# Side-chain replacements in a minibinder against elongation factor 1-beta

The surface that the binder covers on elongation factor 1-beta from *Aeropyrum pernix* is made of β-strands and their adjoining loops. It presents a patch of aromatic and aliphatic side chains with a largely acidic border. The binder is a helical protein of 64 residues. All structures and outcomes described here are computed predictions, and none has been checked by experiment.

Target sequence: MARVAVVVKVYPDDVSIDPKTLAERIKSKLPSGYEVLAEGEEPIAFGLKALKLVIAMNEDTEGGTEEVEQLLKNIEGVQEVEVENVSRMQ

Starting binder sequence: SPPATEEEAERFYEELVRLLRQASESELARILIRFHMRAERRGPVMRRAVQRAADLVHEERAAQ

The two are predicted to dock like this:
Amino acid sequence: MARVAVVVKVYPDDVSIDPKTLAERIKSKLPSGYEVLAEGEEPIAFGLKALKLVIAMNEDTEGGTEEVEQLLKNIEGVQEVEVENVSRMQ
Amino acid sequence: SPPATEEEAERFYEELVRLLRQASESELARILIRFHMRAERRGPVMRRAVQRAADLVHEERAAQ
């Protein structure tokens, strides 16, 4: 089954939230078919940092990236989610 | 989106400073994220405006 790598930026809803906390919440709630391949941080301002993730998912997932975007937006402490890139994995 | 003008960036900066000065601690992230995401679509002049505004108010609040 071919997979795509989805690069997402996840914005916390509070300047004090550690991106690692969001990453752990996300990993604990991702359903099968989604896998976190990489994680990083992007400083914004005021100590606020965005979480950056690379998430693998099946290329033929119904609705494309919409499902994973909504799932991430529903995680506690997440304000907003932005898909930056989608590329096919080999 | 077309690149931001200097005038747009100045209005953007002024609005962000005003909002951050009035914000409670719980409102900061929402305001910063909204402006950051808009600036990312508009280019380096707008990104700089966000950083300038955030730095100014952050220093003001730290000094109090």

In the starting complex, a target loop presents F46 to binder residues L28 and L32 of helix 2 and A54, V57, H58 and R61 of helix 3. Further along helix 2, I33, H36 and M37 gather around target Y11, while binder A29 lies against target D13 and D14. Each candidate is made from, and compared with, the current lead, which is initially the starting design.

## 1. L32N and Q51D

Combining L32N in helix 2 with Q51D in helix 3 is predicted to be strongly deleterious. In the current lead, L32 rests against target A45, F46 and L48, whereas Q51 only grazes target I44 and A45. The candidate cannot be placed reliably on the target. Putting a polar amide against a hydrophobic patch is a plausible cause, although the two replacements cannot be judged separately. Neither is kept.

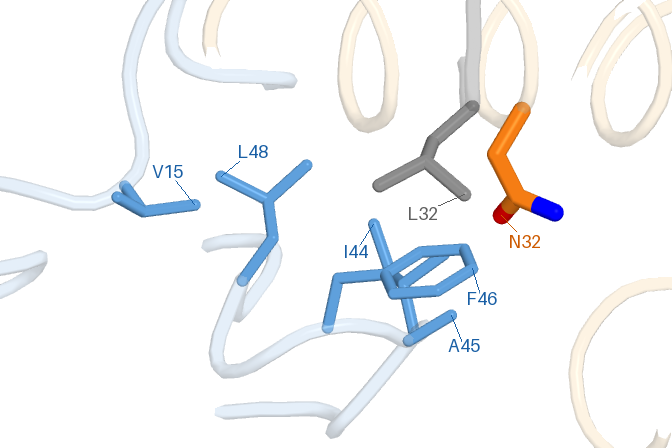
Binder replacement L32N, with the old side chain in gray, the new one in orange, and target V15, I44, A45, F46 and L48 in blue. Dashes in these pictures mark polar contacts in a single prediction; the text follows the consensus of the predictions, so the two can differ.

## 2. A54V

A54V, in helix 3, is predicted to be damaging and is set aside. Valine retains the alanine's contact with target F46 and also reaches target A45, but binder L28 and R61 both lose touch with F46. The branched side chain probably crowds the space around the ring, so that a local gain comes at its neighbours' expense.

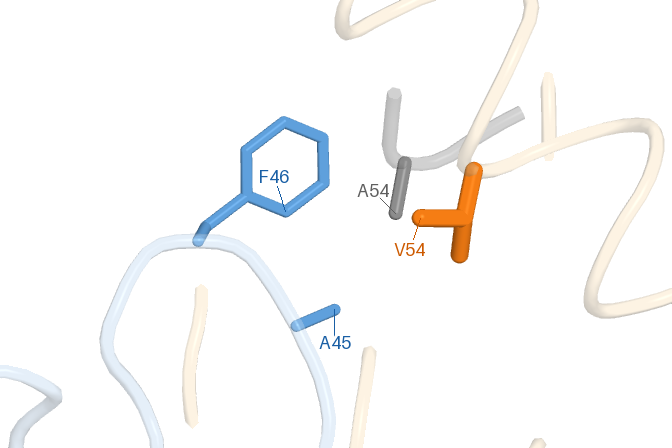
Binder replacement A54V beside target A45 and F46.

## 3. L28G and H58R

Together, L28G and H58R are predicted to be severely damaging, and the current lead stands. Both original residues touch target F46, from helices 2 and 3 respectively, and the candidate has no dependable modelled placement. Glycine removes a hydrophobic side chain and tends to weaken helices, while arginine adds length and positive charge. Either could be responsible.

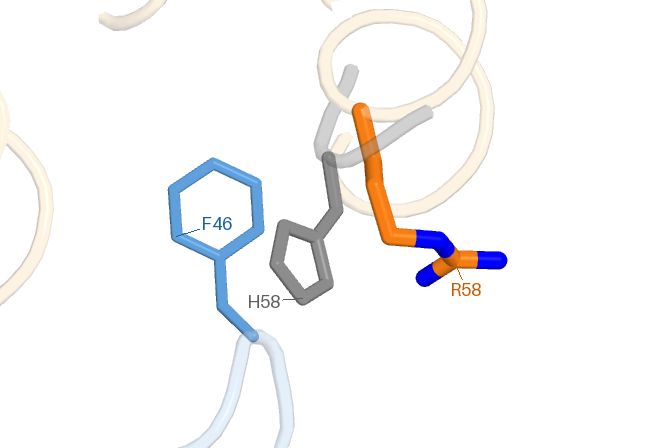
Binder replacement H58R beside target F46.

## 4. Q51L

The replacement Q51L is predicted to be neutral and is not adopted. Glutamine brushes target I44 and A45, and leucine only brushes I44, so the added hydrophobicity apparently finds little to cover. Elsewhere, binder E40 gains a salt bridge with target K9 but also approaches the like charges of target E42 and E82, effects that may offset each other.

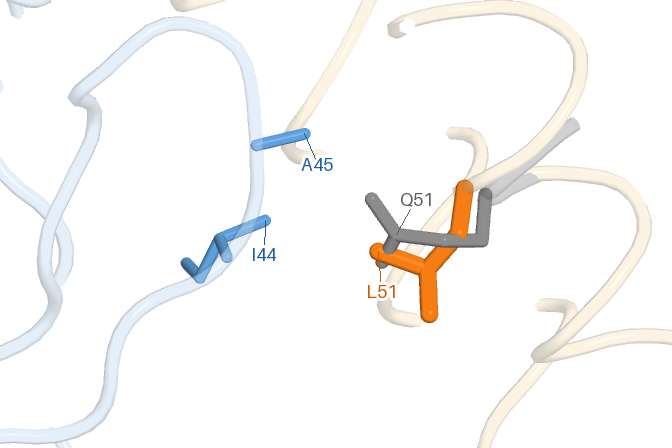
Binder replacement Q51L with target I44 and A45.

## 5. L32W

For L32W, the effect is predicted to be strongly deleterious, so leucine stays. Tryptophan still meets target A45 and F46, but exchanges target L48 for I44. Other helix 2 contacts rearrange: H36 loses target I44, A29 moves from target D13 and D14 to L48, and R30 meets target D13, hydrogen bonding to its backbone. The indole seems too large for the helix to sit as it did.

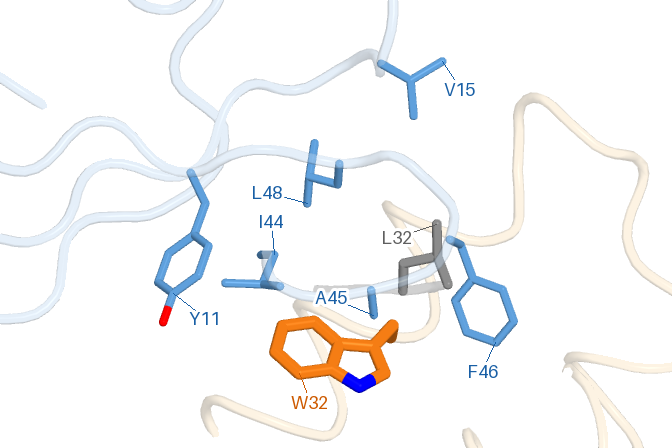
Binder replacement L32W among target Y11, V15, I44, A45, F46 and L48.

## 6. I33Y

I33Y, in helix 2, is predicted to be highly damaging and is discarded. The isoleucine nestles among target Y11, L48 and Q79, whereas the tyrosine candidate yields no trustworthy arrangement of the complex. A long, rigid ring with a polar tip may not fit a site that accommodates a compact aliphatic group.

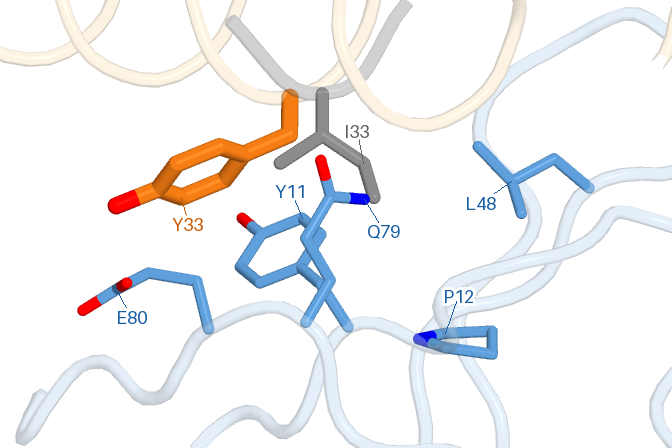
Binder replacement I33Y with target Y11, P12, L48, Q79 and E80.

## 7. L32D

Introducing L32D is predicted to be severely deleterious, leaving the current lead unchanged. The binder's position becomes too uncertain for new contacts to be assigned. Aspartate in place of leucine would bring a charge against target A45, F46 and L48, where it would presumably shed water without finding a compensating partner.

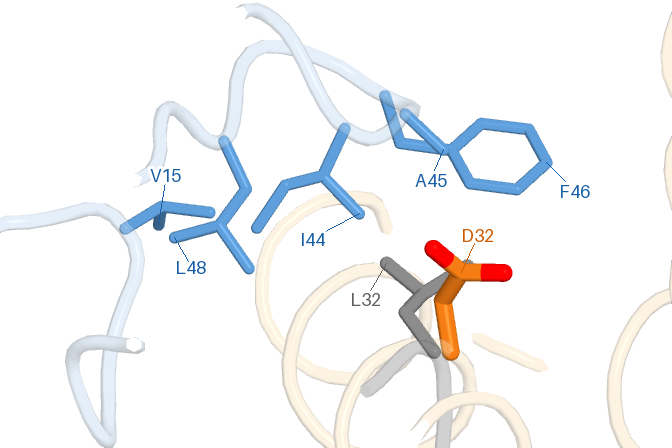
Binder replacement L32D with target V15, I44, A45, F46 and L48.

## 8. L32V

The L32V candidate is predicted to be deleterious, though less so than L32W or L32D, and is dropped. Valine preserves the contacts with target A45, F46 and L48, while binder A29 gains target L48 and binder I33 gains target P12. These contacts do not explain the decline. A shorter, β-branched residue may fill the site less well, and it is generally less suited to a helix.

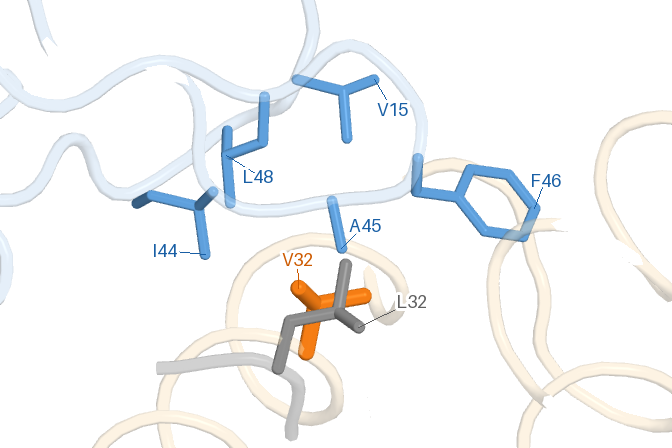
Binder replacement L32V near target V15, I44, A45, F46 and L48.

## 9. H58W

In helix 3, H58W is predicted to be strongly damaging and is not retained. Tryptophan touches target F46 as histidine does, but binder R61 loses that ring. New contacts between binder R30 and target Q79, and a hydrogen bond from binder H36 to target E42, do not compensate. As with A54V, extra bulk beside F46 may displace a neighbour.

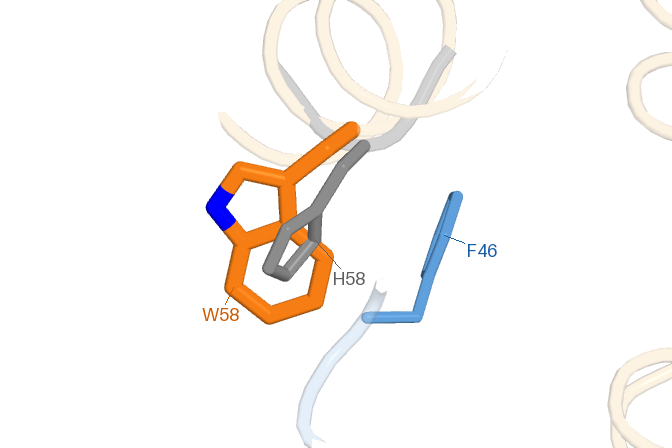
Binder replacement H58W next to target F46.

## 10. V50F

V50F, in helix 3, is predicted to be beneficial, and this candidate becomes the current lead. Valine makes no persistent contact with the target, whereas phenylalanine lies against target I44 and A45. The ring probably spans a gap that valine cannot, extending the hydrophobic interface while the existing contacts remain in place.

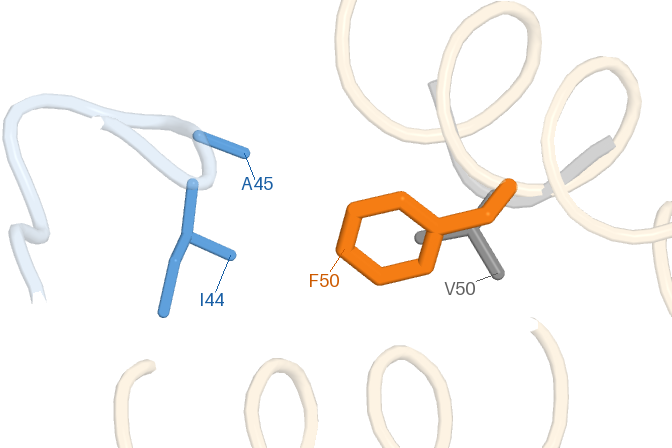
Binder replacement V50F with target I44 and A45.

## 11. Q22N and V45A

The pair Q22N and V45A is predicted to be tolerated, with no appreciable change. These binder positions, in helices 1 and 3, have no lasting contact with the target before or after replacement, which is consistent with the outcome. The current lead continues with V50F alone.

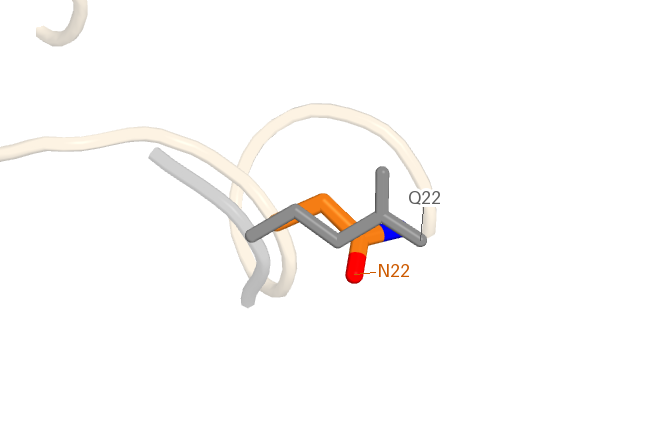
Binder replacement Q22N, with no target residue close enough to be drawn.

## 12. L28V and F50I

Making L28V and F50I together is predicted to be highly deleterious, and both are rejected. V28 keeps target F46 and adds target V15, but I50 merely skims target A45 where phenylalanine covers both I44 and A45. Binder R61 also loses target F46, and helix 2 contacts shift, with A29 trading target D13 for L48. Losing the ring's reach at position 50 likely contributes, although the share due to L28V is unknown.

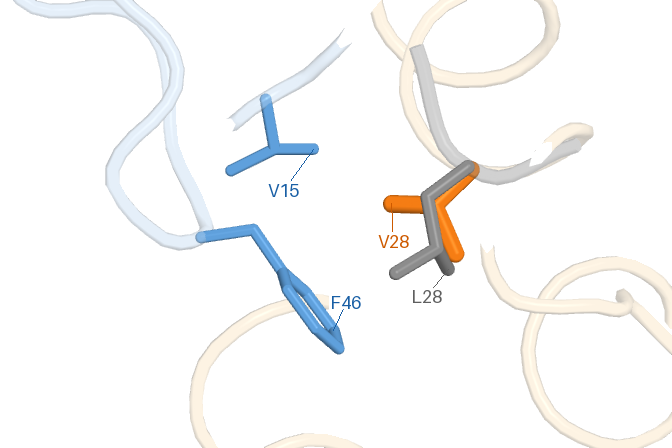
Binder replacement L28V with target V15 and F46.

## 13. A29K

A29K, in helix 2, is predicted to be severely damaging, so alanine remains. Alanine sits against target D13 and D14, while lysine lies along target D14 and V15 without forming a salt bridge to this acidic loop. Binder L32 loses target L48 and binder I33 loses target Q79, despite new polar contacts at binder H36 and E40. A close approach seems to matter more here than complementary charge.

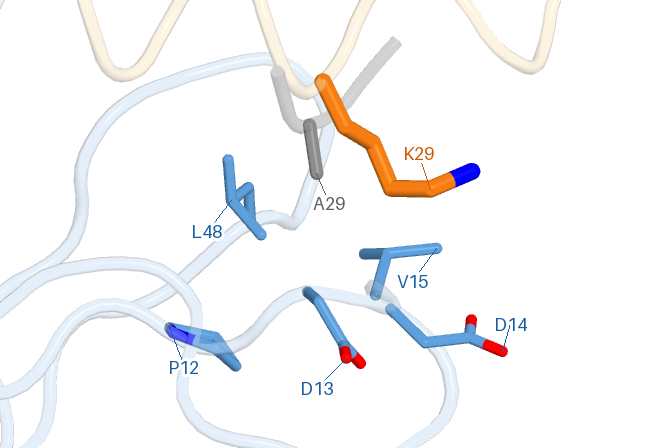
Binder replacement A29K with target P12, D13, D14, V15 and L48.

## 14. L32M and A54S

The combination of L32M and A54S is predicted to be strongly deleterious and goes no further. Methionine meets the same target residues as leucine, but serine only grazes target A45 and F46, and binder L28 loses F46. Binder R30 and M37 gain contacts with target Q79 and E82, respectively. A more flexible chain at 32 or a hydroxyl at 54 could loosen the fit around F46, but neither replacement is examined alone.

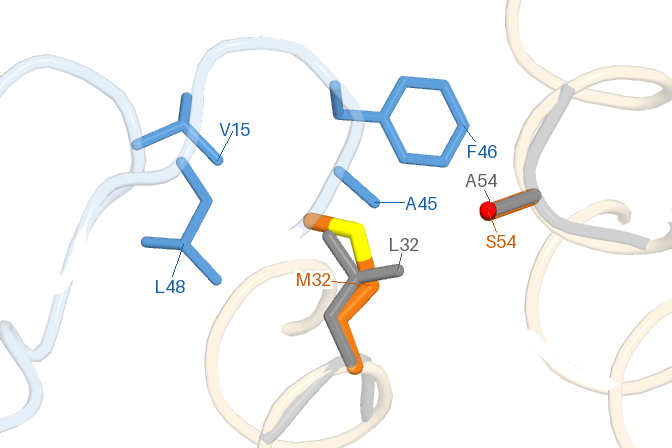
Binder replacements L32M and A54S with target V15, A45, F46 and L48.

## 15. V45A

On its own, V45A is predicted to be neutral, and the current lead keeps its valine. Neither side chain at binder position 45 engages the target steadily. Binder H36 gains a hydrogen bond to target K9, binder M37 reaches target E82, and binder A29 loses target D13, with no evident net effect.

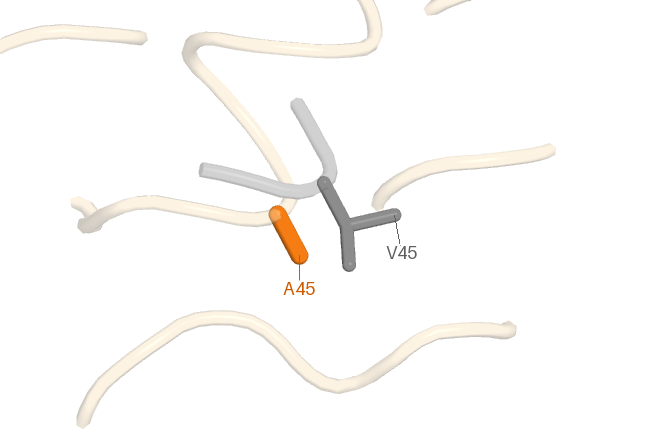
Binder replacement V45A, with no target residue near enough to appear.

## 16. R38E

R38E, in helix 2, is predicted to be slightly advantageous and joins V50F in the current lead. Neither arginine nor glutamate holds a contact with the target, so the interface offers no direct explanation. A change in the binder's own charge balance is one possibility.

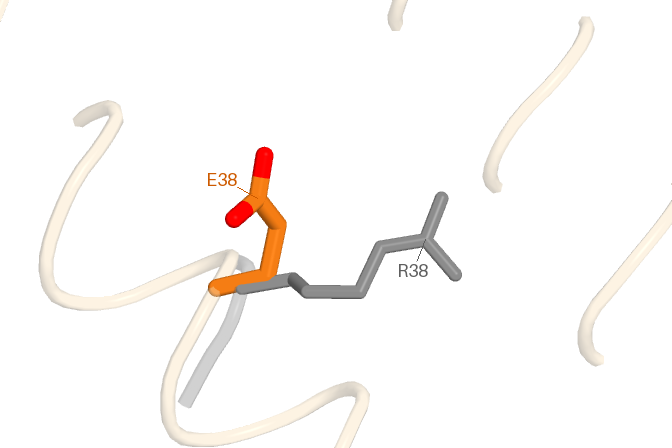
Binder replacement R38E, with no target residue within drawing distance.

## 17. A9L and H58E

Jointly, A9L and H58E are predicted to be slightly beneficial, and both are carried forward. Binder position 9, in helix 1, has no stable target contact in either form. E58 keeps the histidine's contact with target F46 and adds a hydrogen bond to its backbone. Binder H36 gains a hydrogen bond to target E42, and binder E40 forms a salt bridge with target K9 while nearing the like charge of target E84. Meanwhile, binder I33 loses target L48 and binder F50 loses target A45. The backbone hydrogen bond may help, but the gain cannot be assigned to either replacement alone.

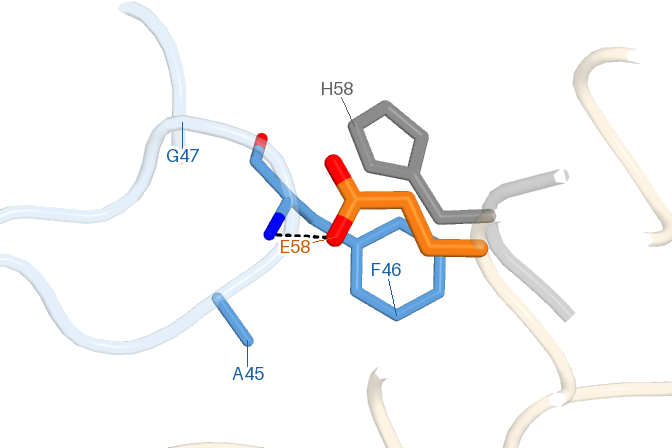
Binder replacement H58E with target A45, F46 and G47.

## The resulting design and what the target favors

The best design carries A9L, R38E, V50F and H58E, which together are predicted to be strongly beneficial relative to the start. Its interface is modelled with confidence.

Final binder sequence: SPPATEEELERFYEELVRLLRQASESELARILIRFHMEAERRGPVMRRAFQRAADLVEEERAAQ

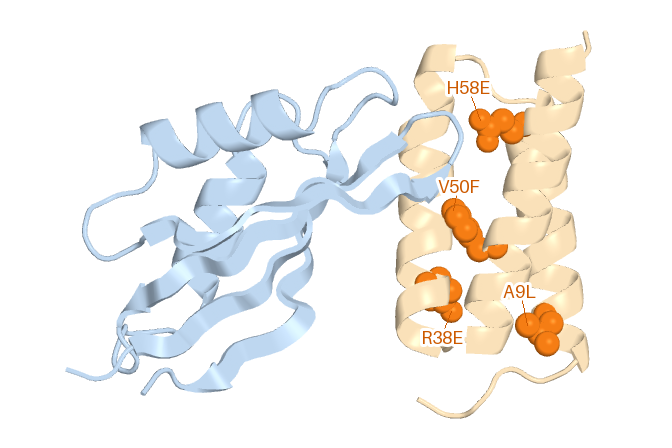
The whole final complex, with the target in pale blue, the binder in pale orange and the side chains that differ from the start as orange spheres.

The predictions favor a closely fitted, mostly hydrophobic surround for target F46, supplied in the final design by binder L20, L28, L32, V57, E58 and R61. Leucine is preferred at binder position 32, where smaller, larger and charged single replacements all fare worse. Position 54 appears best left as alanine. Position 58 accepts a glutamate that hydrogen bonds to the target backbone, but disfavors tryptophan. Keeping binder L28 is prudent, although the evidence comes only from paired replacements.

Around this centre, the predictions favor phenylalanine at binder position 50 to reach target I44, a small residue at 29 against target D13 and D14, and isoleucine at 33 beside target Y11. Binder H36 and M37 also cover Y11. At the margins, binder H36 hydrogen bonds to target Y11 and E42, binder Q51 to the backbone of target I44, and binder E40 pairs with target K9, though the separate worth of these polar contacts is not established.

For better predicted binding, added bulk belongs where it reaches uncovered hydrophobic surface. The changes to avoid are enlarging side chains that already fit closely, putting charge into the hydrophobic centre, and placing lysine at binder position 29 merely because the facing loop is acidic.